Designing a minibinder against a polysaccharide pyruvyl transferase family protein

A histidine stands out in the binding site of this polysaccharide pyruvyl transferase family protein from Bavariicoccus seileri, its ring offering both a hydrogen-bonding edge and a flat face for packing. The starting binder has 66 residues and meets the site with two helices.

Target sequence: MLAPKLIEEGLANNKKYKVAIIPHFKEQNHSFFAQLAKELDGSKLIDLRDEPHHVVEQIAQSELVISSSLHGLIVADSFRVPNLHLVVTNKLLGDGFKFDDYYSAYGLSHEYISFDEINDISKIPEMINNSYRITDEMVSEMQKNMIEAFPFNKDEGE

Starting binder: SIALFVLYLLRREQREFARFLRKVKNGETGLSEEEAEEEIKEYEIEIKILERLYKVFYKIEELENQ

Co-folded model of the target and the binder:
Amino acid sequence: MLAPKLIEEGLANNKKYKVAIIPHFKEQNHSFFAQLAKELDGSKLIDLRDEPHHVVEQIAQSELVISSSLHGLIVADSFRVPNLHLVVTNKLLGDGFKFDDYYSAYGLSHEYISFDEINDISKIPEMINNSYRITDEMVSEMQKNMIEAFPFNKDEGE
Amino acid sequence: SIALFVLYLLRREQREFARFLRKVKNGETGLSEEEAEEEIKEYEIEIKILERLYKVFYKIEELENQ
């Protein structure tokens, strides 16, 4: 019988993509993401609304993630895939509070990069690796804390 | 586990959606009918994505506990 971490490690050890590109569903057709998918070598454009096993597998099989969706960042962290929050529109401004909530659980402030600050797409892998702040130990501790809180009352675990 | 964390996010989104629907019913959002309908669709898409992710991680955990 395999533990959840052993299955996750098996998926993450079979890398197929250098960078997963994960737009928020409202931004799936934004031209910058199309440009990334075309011009960034080894990239994979993901649609979070696609078949969910394929979505999860593609993220786990990526060396790096750049995402405008909080869900993409969370799944990447769950597989210990370094990732970066990319902002392409301000239509998601009402969701900034949810990003703050997530990163504060790691004791971190929310950080991101705007698409118009990227002058050279080929630098994206370097940008991800240089900015990523979450360690394997931090992910394991957060997942442990959620498990311990879940049987009683999740609202108090916030 | 990842499944439990995703379930937490799903339940929080569902509570936020329920609260939003009550505000729409009570005229408390300040949104036009068209804007409110669009926000409802967006909540439904977010919840659907979380539900599908939860099922994937739940199944992985179930197989590992056999």

All structures and changes in binding described here are computed, and none has been checked by experiment.

Binder helix 2 runs past that histidine, target H71, and along the target loops bearing F25 and R49. Helix 1 meets target I74, K98, D101 and Y102. Each mutant carries substitutions in the binder and is compared with the parent, the best design so far.

1. E42D with E44R increases predicted affinity. On helix 2, the shorter D42 keeps the glutamate's salt bridge to target K26 and its contact with F25. Position 44 has no stable target partner before or after, while binder I2 gains target Q143. These contacts do not clearly explain the improvement. Both substitutions are carried forward.

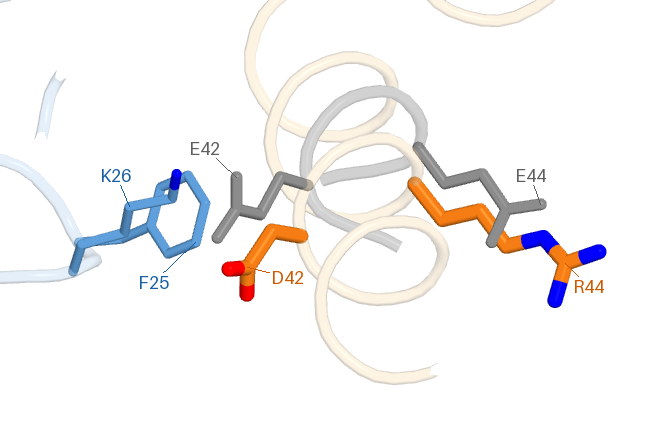
E42D and E44R with target F25 and K26, showing old side chains in gray, new ones in orange and target residues in blue. In every panel, a dashed line is a polar contact in that particular model; the description keeps to bonds found in a majority of the models.

2. With R15M, E39R and I45S, predicted binding is much weaker. Binder I45 lies against target F25 and R49, but serine reaches only F25. The other substitutions remove glancing contacts, from binder R15 to target E156 and from binder E39 to target K26. Lost packing and less complementary charges may both contribute. The parent is kept.

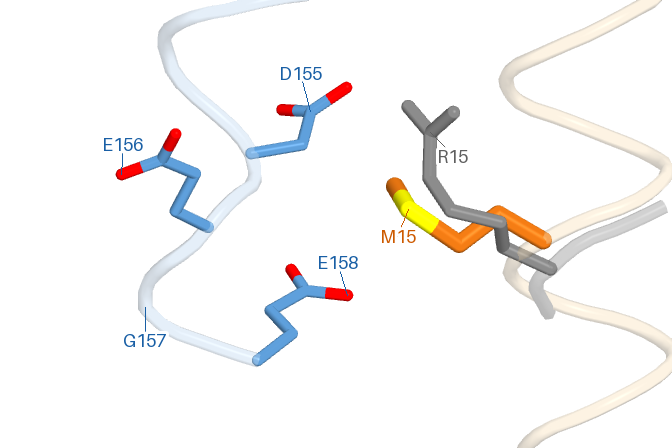
R15M with target D155, E156, G157 and E158.

3. The R15Q, I45A mutant ranks lower. Glutamine grazes target E156 as arginine does, whereas alanine at 45, like serine, loses target R49. This suggests that position 45 needs enough bulk to span target F25 and R49, although both mutants also remove the charge at binder position 15. Neither substitution is retained.

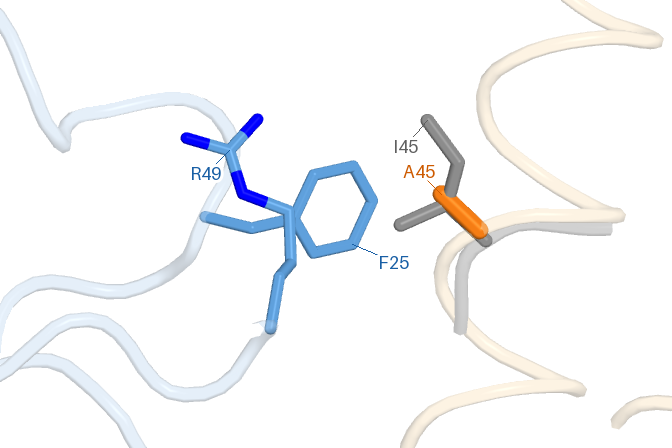
I45A with target F25 and R49.

4. L4M and L53Y together give a better predicted binder. On helix 2, L53 rests against target H71, while the longer tyrosine reaches P52, V55 and V75, a nonpolar patch that plausibly suits its ring. On helix 1, residue 4 exchanges target I147 for F150. The binder also shifts its position, and neither substitution can take sole credit. This mutant becomes the parent.

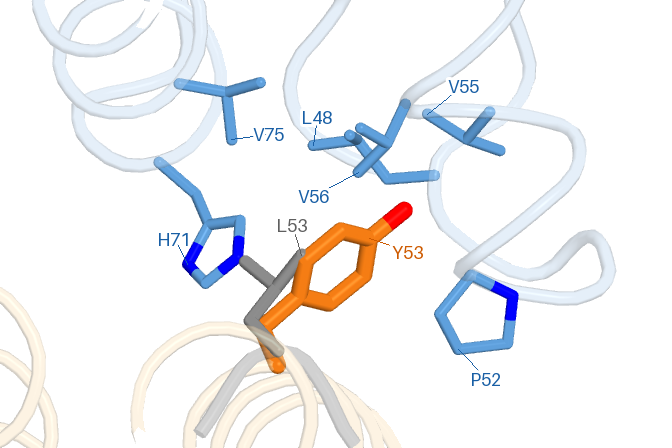
L53Y with target L48, P52, V55, V56, H71 and V75.

5. I49L alone strengthens predicted binding. Both isomers contact target F25, R49 and H71, and binder E46 even loses its hydrogen bond to target H24, so the contacts offer no explanation. Moving the side-chain branch farther from the backbone may improve the fit or favor the helix. L49 is kept.

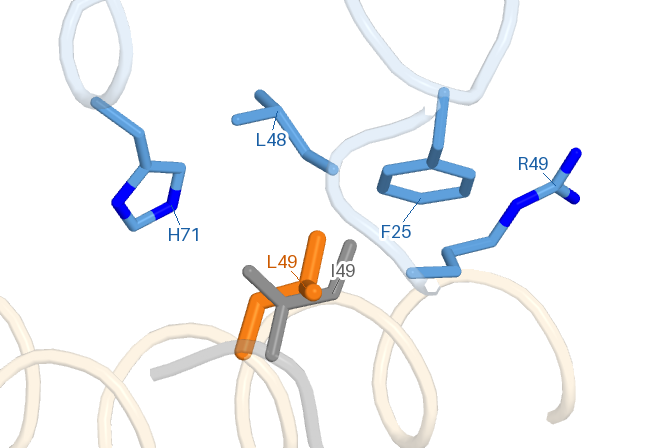
I49L with target F25, L48, R49 and H71.

6. Predicted affinity decreases sharply with F5M, R52N and L63A. The ring of binder F5 lies against target I74, D101 and Y102; methionine keeps only Y102 and adds M142. Binder N52 stays beside target P52 but lacks arginine's hydrogen bond to the R49 backbone, and binder A63 loses target P4. With losses on both helices, this mutant alone cannot locate the cause. The parent stands.

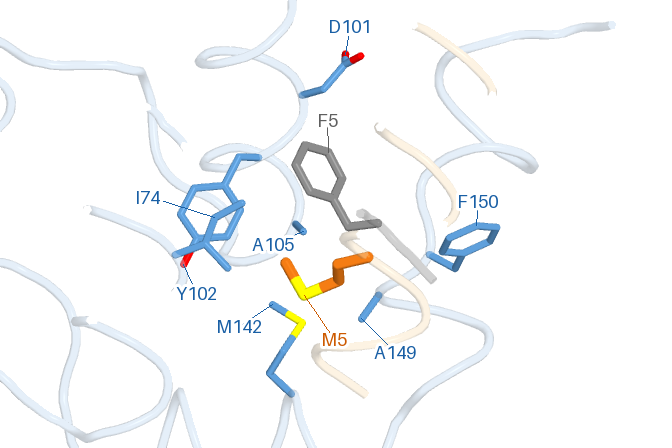
F5M with target I74, D101, Y102, A105, M142, A149 and F150.

7. Combining I2E, Y8T and E13D is expected to hurt greatly. In the parent, binder I2 contacts target M142, Y8 hydrogen-bonds to target D101, and E13 pairs with target K98. The mutant cannot be placed reliably on the target, so its contacts are unknown. Adding a charge at a nonpolar contact while shortening two polar side chains may undermine helix 1. All three are discarded.

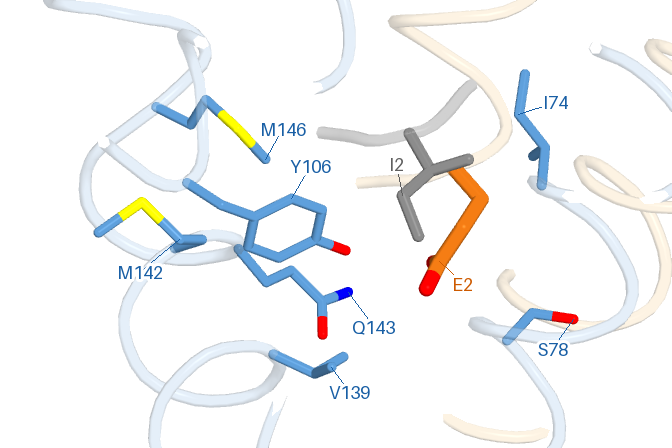
I2E with target I74, S78, Y106, V139, M142, Q143 and M146.

8. The V6L, L50Y, K59E mutant ranks higher. Leucine at 6 settles against target I74, which valine scarcely reaches. Binder Y50 keeps the contact with target H71 and adds a backbone hydrogen bond to it. Binder E59 hydrogen-bonds to target H53, where lysine has no lasting partner. Any of these gains could contribute, and all three substitutions pass into the parent.

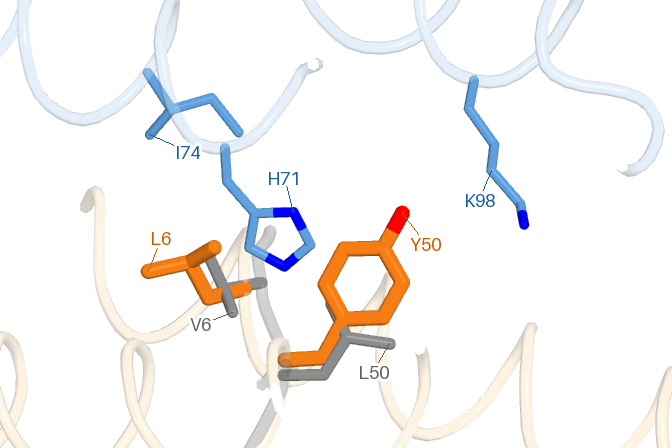
L50Y and V6L with target H71, I74 and K98.

9. Predicted binding is stronger with R12E, R52N and L63A. Binder E12 keeps target F97 and adds K98, whose positive charge should suit glutamate better than arginine. Binder N52 gives up hydrogen bonds to the target backbone, and A63 retains target P4 but loses M1. Since R52N and L63A are tolerated here, F5M becomes the likelier cause of the decline in mutant 6, though the parents differ. All three substitutions are adopted.

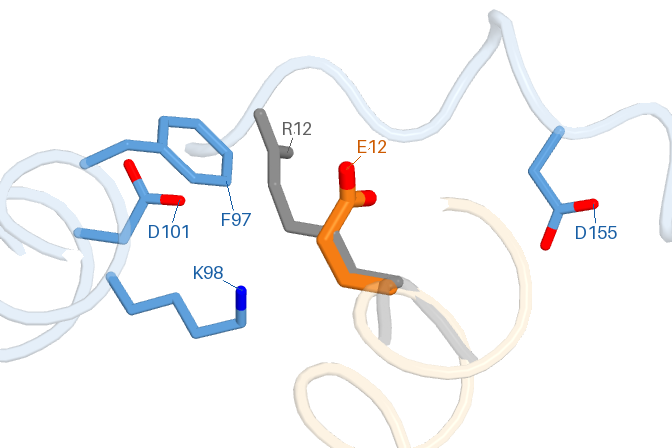
R12E with target F97, K98, D101 and D155.

10. L9D with Y53I makes a far poorer predicted binder. Binder L9 lies along target K98, whereas aspartate only brushes the nonpolar L70 and I74, poor company for a carboxylate. Binder Y53 hydrogen-bonds to the target L48 backbone and contacts L48, P52, V55 and V56. Isoleucine has no hydroxyl for that bond and sits against target H71 and V75 instead. Either change could be costly, and the parent is retained.

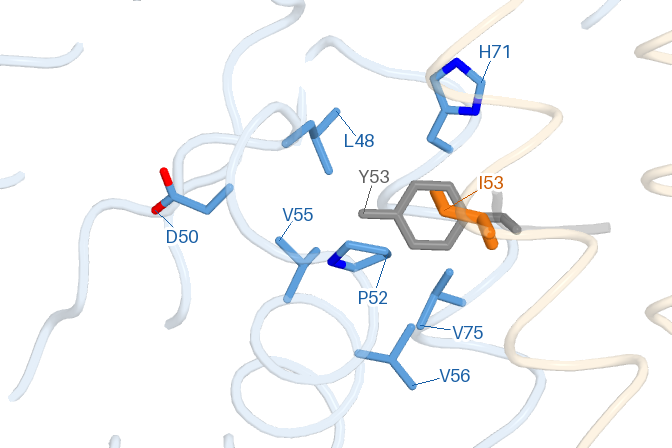
Y53I with target L48, D50, P52, V55, V56, H71 and V75.

11. The L6I, L49F mutant ranks far lower. Isoleucine at 6, beta-branched like the earlier valine, makes only marginal contact with target I74. Binder F49 keeps leucine's target neighbors, F25, L48, R49 and H71, but the binder moves and its Y8 loses the hydrogen bond to target D101. The ring may be too bulky for this space, although its effect is not isolated. Both substitutions are dropped.

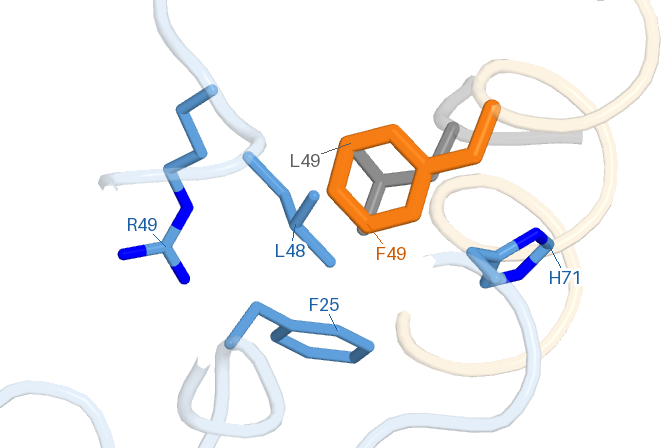
L49F with target F25, L48, R49 and H71.

12. F5V, V56G and A63D greatly decrease predicted affinity. Binder F5 now touches target I74, D101, Y102, M146 and F150, of which valine retains only Y102. Glycine at binder position 56 abandons target P52, H53 and V56 and may also loosen helix 2, while binder D63 loses target P4. Reduced nonpolar packing is the likely cause. The parent is unchanged.

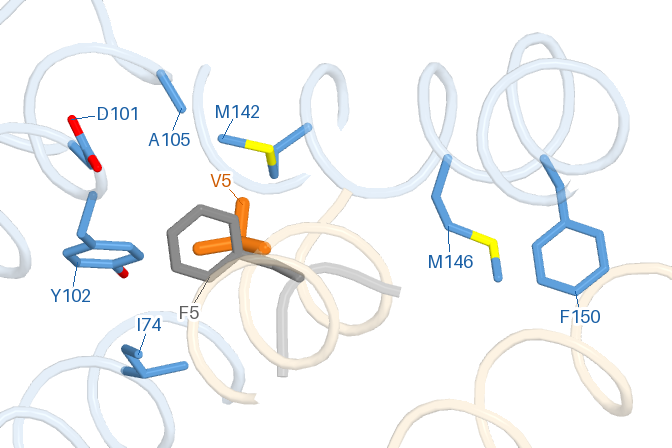
F5V with target I74, D101, Y102, A105, M142, M146 and F150.

13. F5L with E59S leaves predicted binding about the same. Leucine holds both target I74 and Y102, whereas methionine and valine each lose I74, so bridging this pair may matter more than having an aromatic ring. Binder S59 loses the hydrogen bond to target H53, which appears dispensable here. The parent stays.

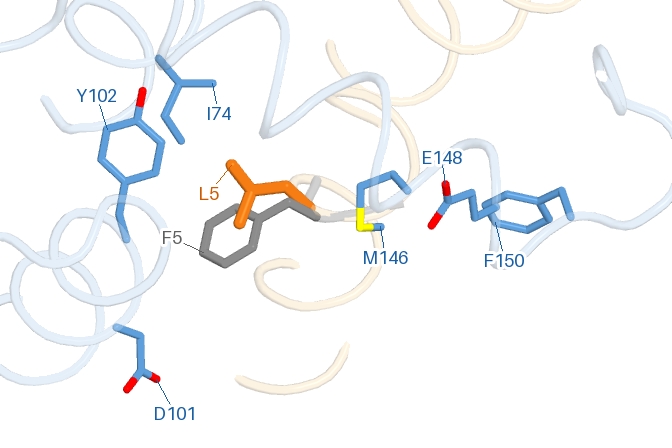
F5L with target I74, D101, Y102, M146, E148 and F150.

14. The M4S, I45W mutant ranks about level with the parent. Tryptophan spans target F25 and R49 as isoleucine does, consistent with a position that rewards reach and tolerates extra bulk. Binder M4 has no stable contact in this parent, and serine adds a hydrogen bond to target N153 without evident net benefit. Neither substitution is taken up.

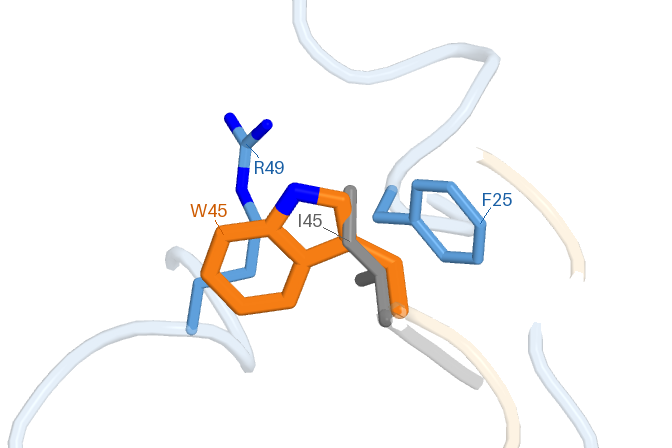
I45W with target F25 and R49.

15. D42Y, E46I and L49G are together expected to hurt badly. Binder Y42 cannot form the salt bridge to target K26, and I46 cannot replace glutamate's hydrogen bonds to target H24 and H71. Glycine at 49 loses target F25, L48 and R49 and keeps only a faint contact with H71. The binder shifts, probably because helix 2 loses polar and nonpolar anchors at once. The mutant is set aside.

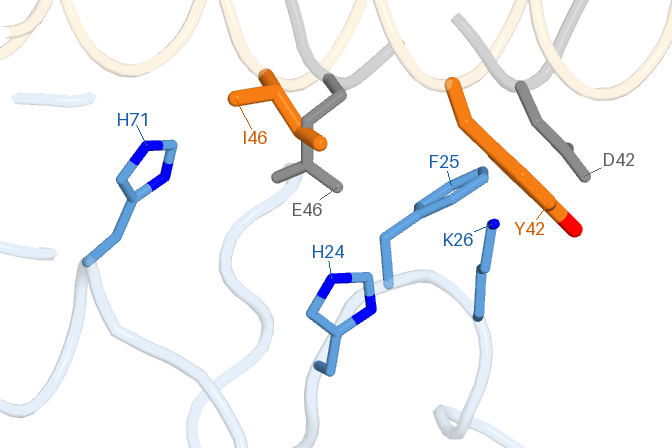
D42Y and E46I with target H24, F25, K26 and H71.

16. With I2K and E46H, predicted binding is much weaker. Lysine turns the loose contacts of binder I2 into a salt bridge with target E8 and packing against S78. Binder H46, like glutamate, hydrogen-bonds to target H24 and touches F25, though its bond to H71 now involves the backbone. These local contacts look reasonable, but the binder is displaced: its F5 loses target D101 and F150, and its L6 loses target I74. Those losses may outweigh the new salt bridge. The parent is kept.

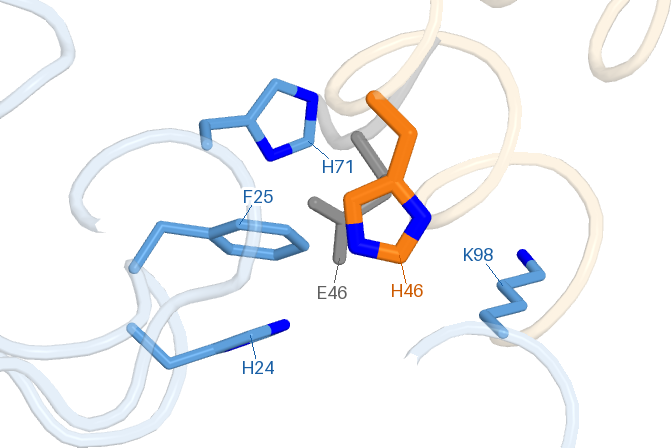
E46H with target H24, F25, H71 and K98.

The best design is mutant 9, a far better predicted binder than the starting design, with a confidently modelled interface. It carries L4M, V6L, R12E, E42D, E44R, I49L, L50Y, R52N, L53Y, K59E and L63A.

Final binder: SIAMFLLYLLREEQREFARFLRKVKNGETGLSEEEAEEEIKDYRIEIKLYENYYKVFYEIEEAENQ

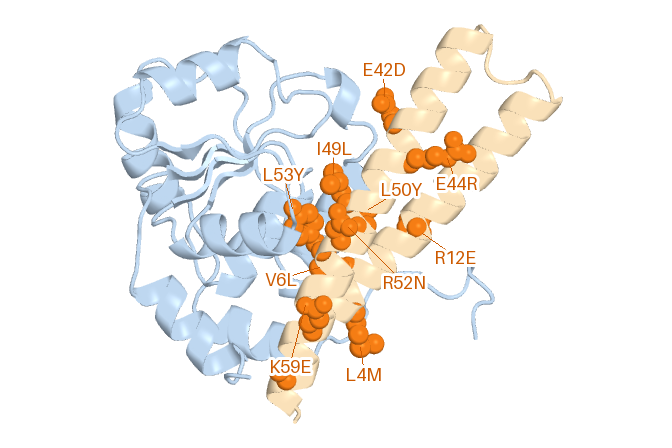
The final complex, with the target in pale blue, the binder in pale orange and side chains that differ from the start as orange spheres.

On helix 2, the predictions favor a close fit around target H71 and F25. Leucine at 49 is the only preference established by a single substitution; the others are inferred from combined changes. They point to an acid at 42 for target K26, a large hydrophobic residue at 45 for target F25 and R49, and glutamate at 46 for target H24 and H71. Tyrosine suits position 50 beside target H71, while binder Y53 and V56 cover the patch around target P52.

On helix 1, they favor phenylalanine or leucine at 5 against target I74 and Y102, leucine at 6 for target I74, and tyrosine at 8 for target D101. Binder L9 and glutamates at 12, 13 and 16 surround target K98 with nonpolar packing and opposite charge.

The predictions argue against small residues at binder positions 45, 49 and 56, an aromatic ring at 49, beta-branched residues at 5, 6 and 53, and charges at 2 and 9. They favor keeping both helices seated together, since a new contact on one part of the target may cost the packing on another.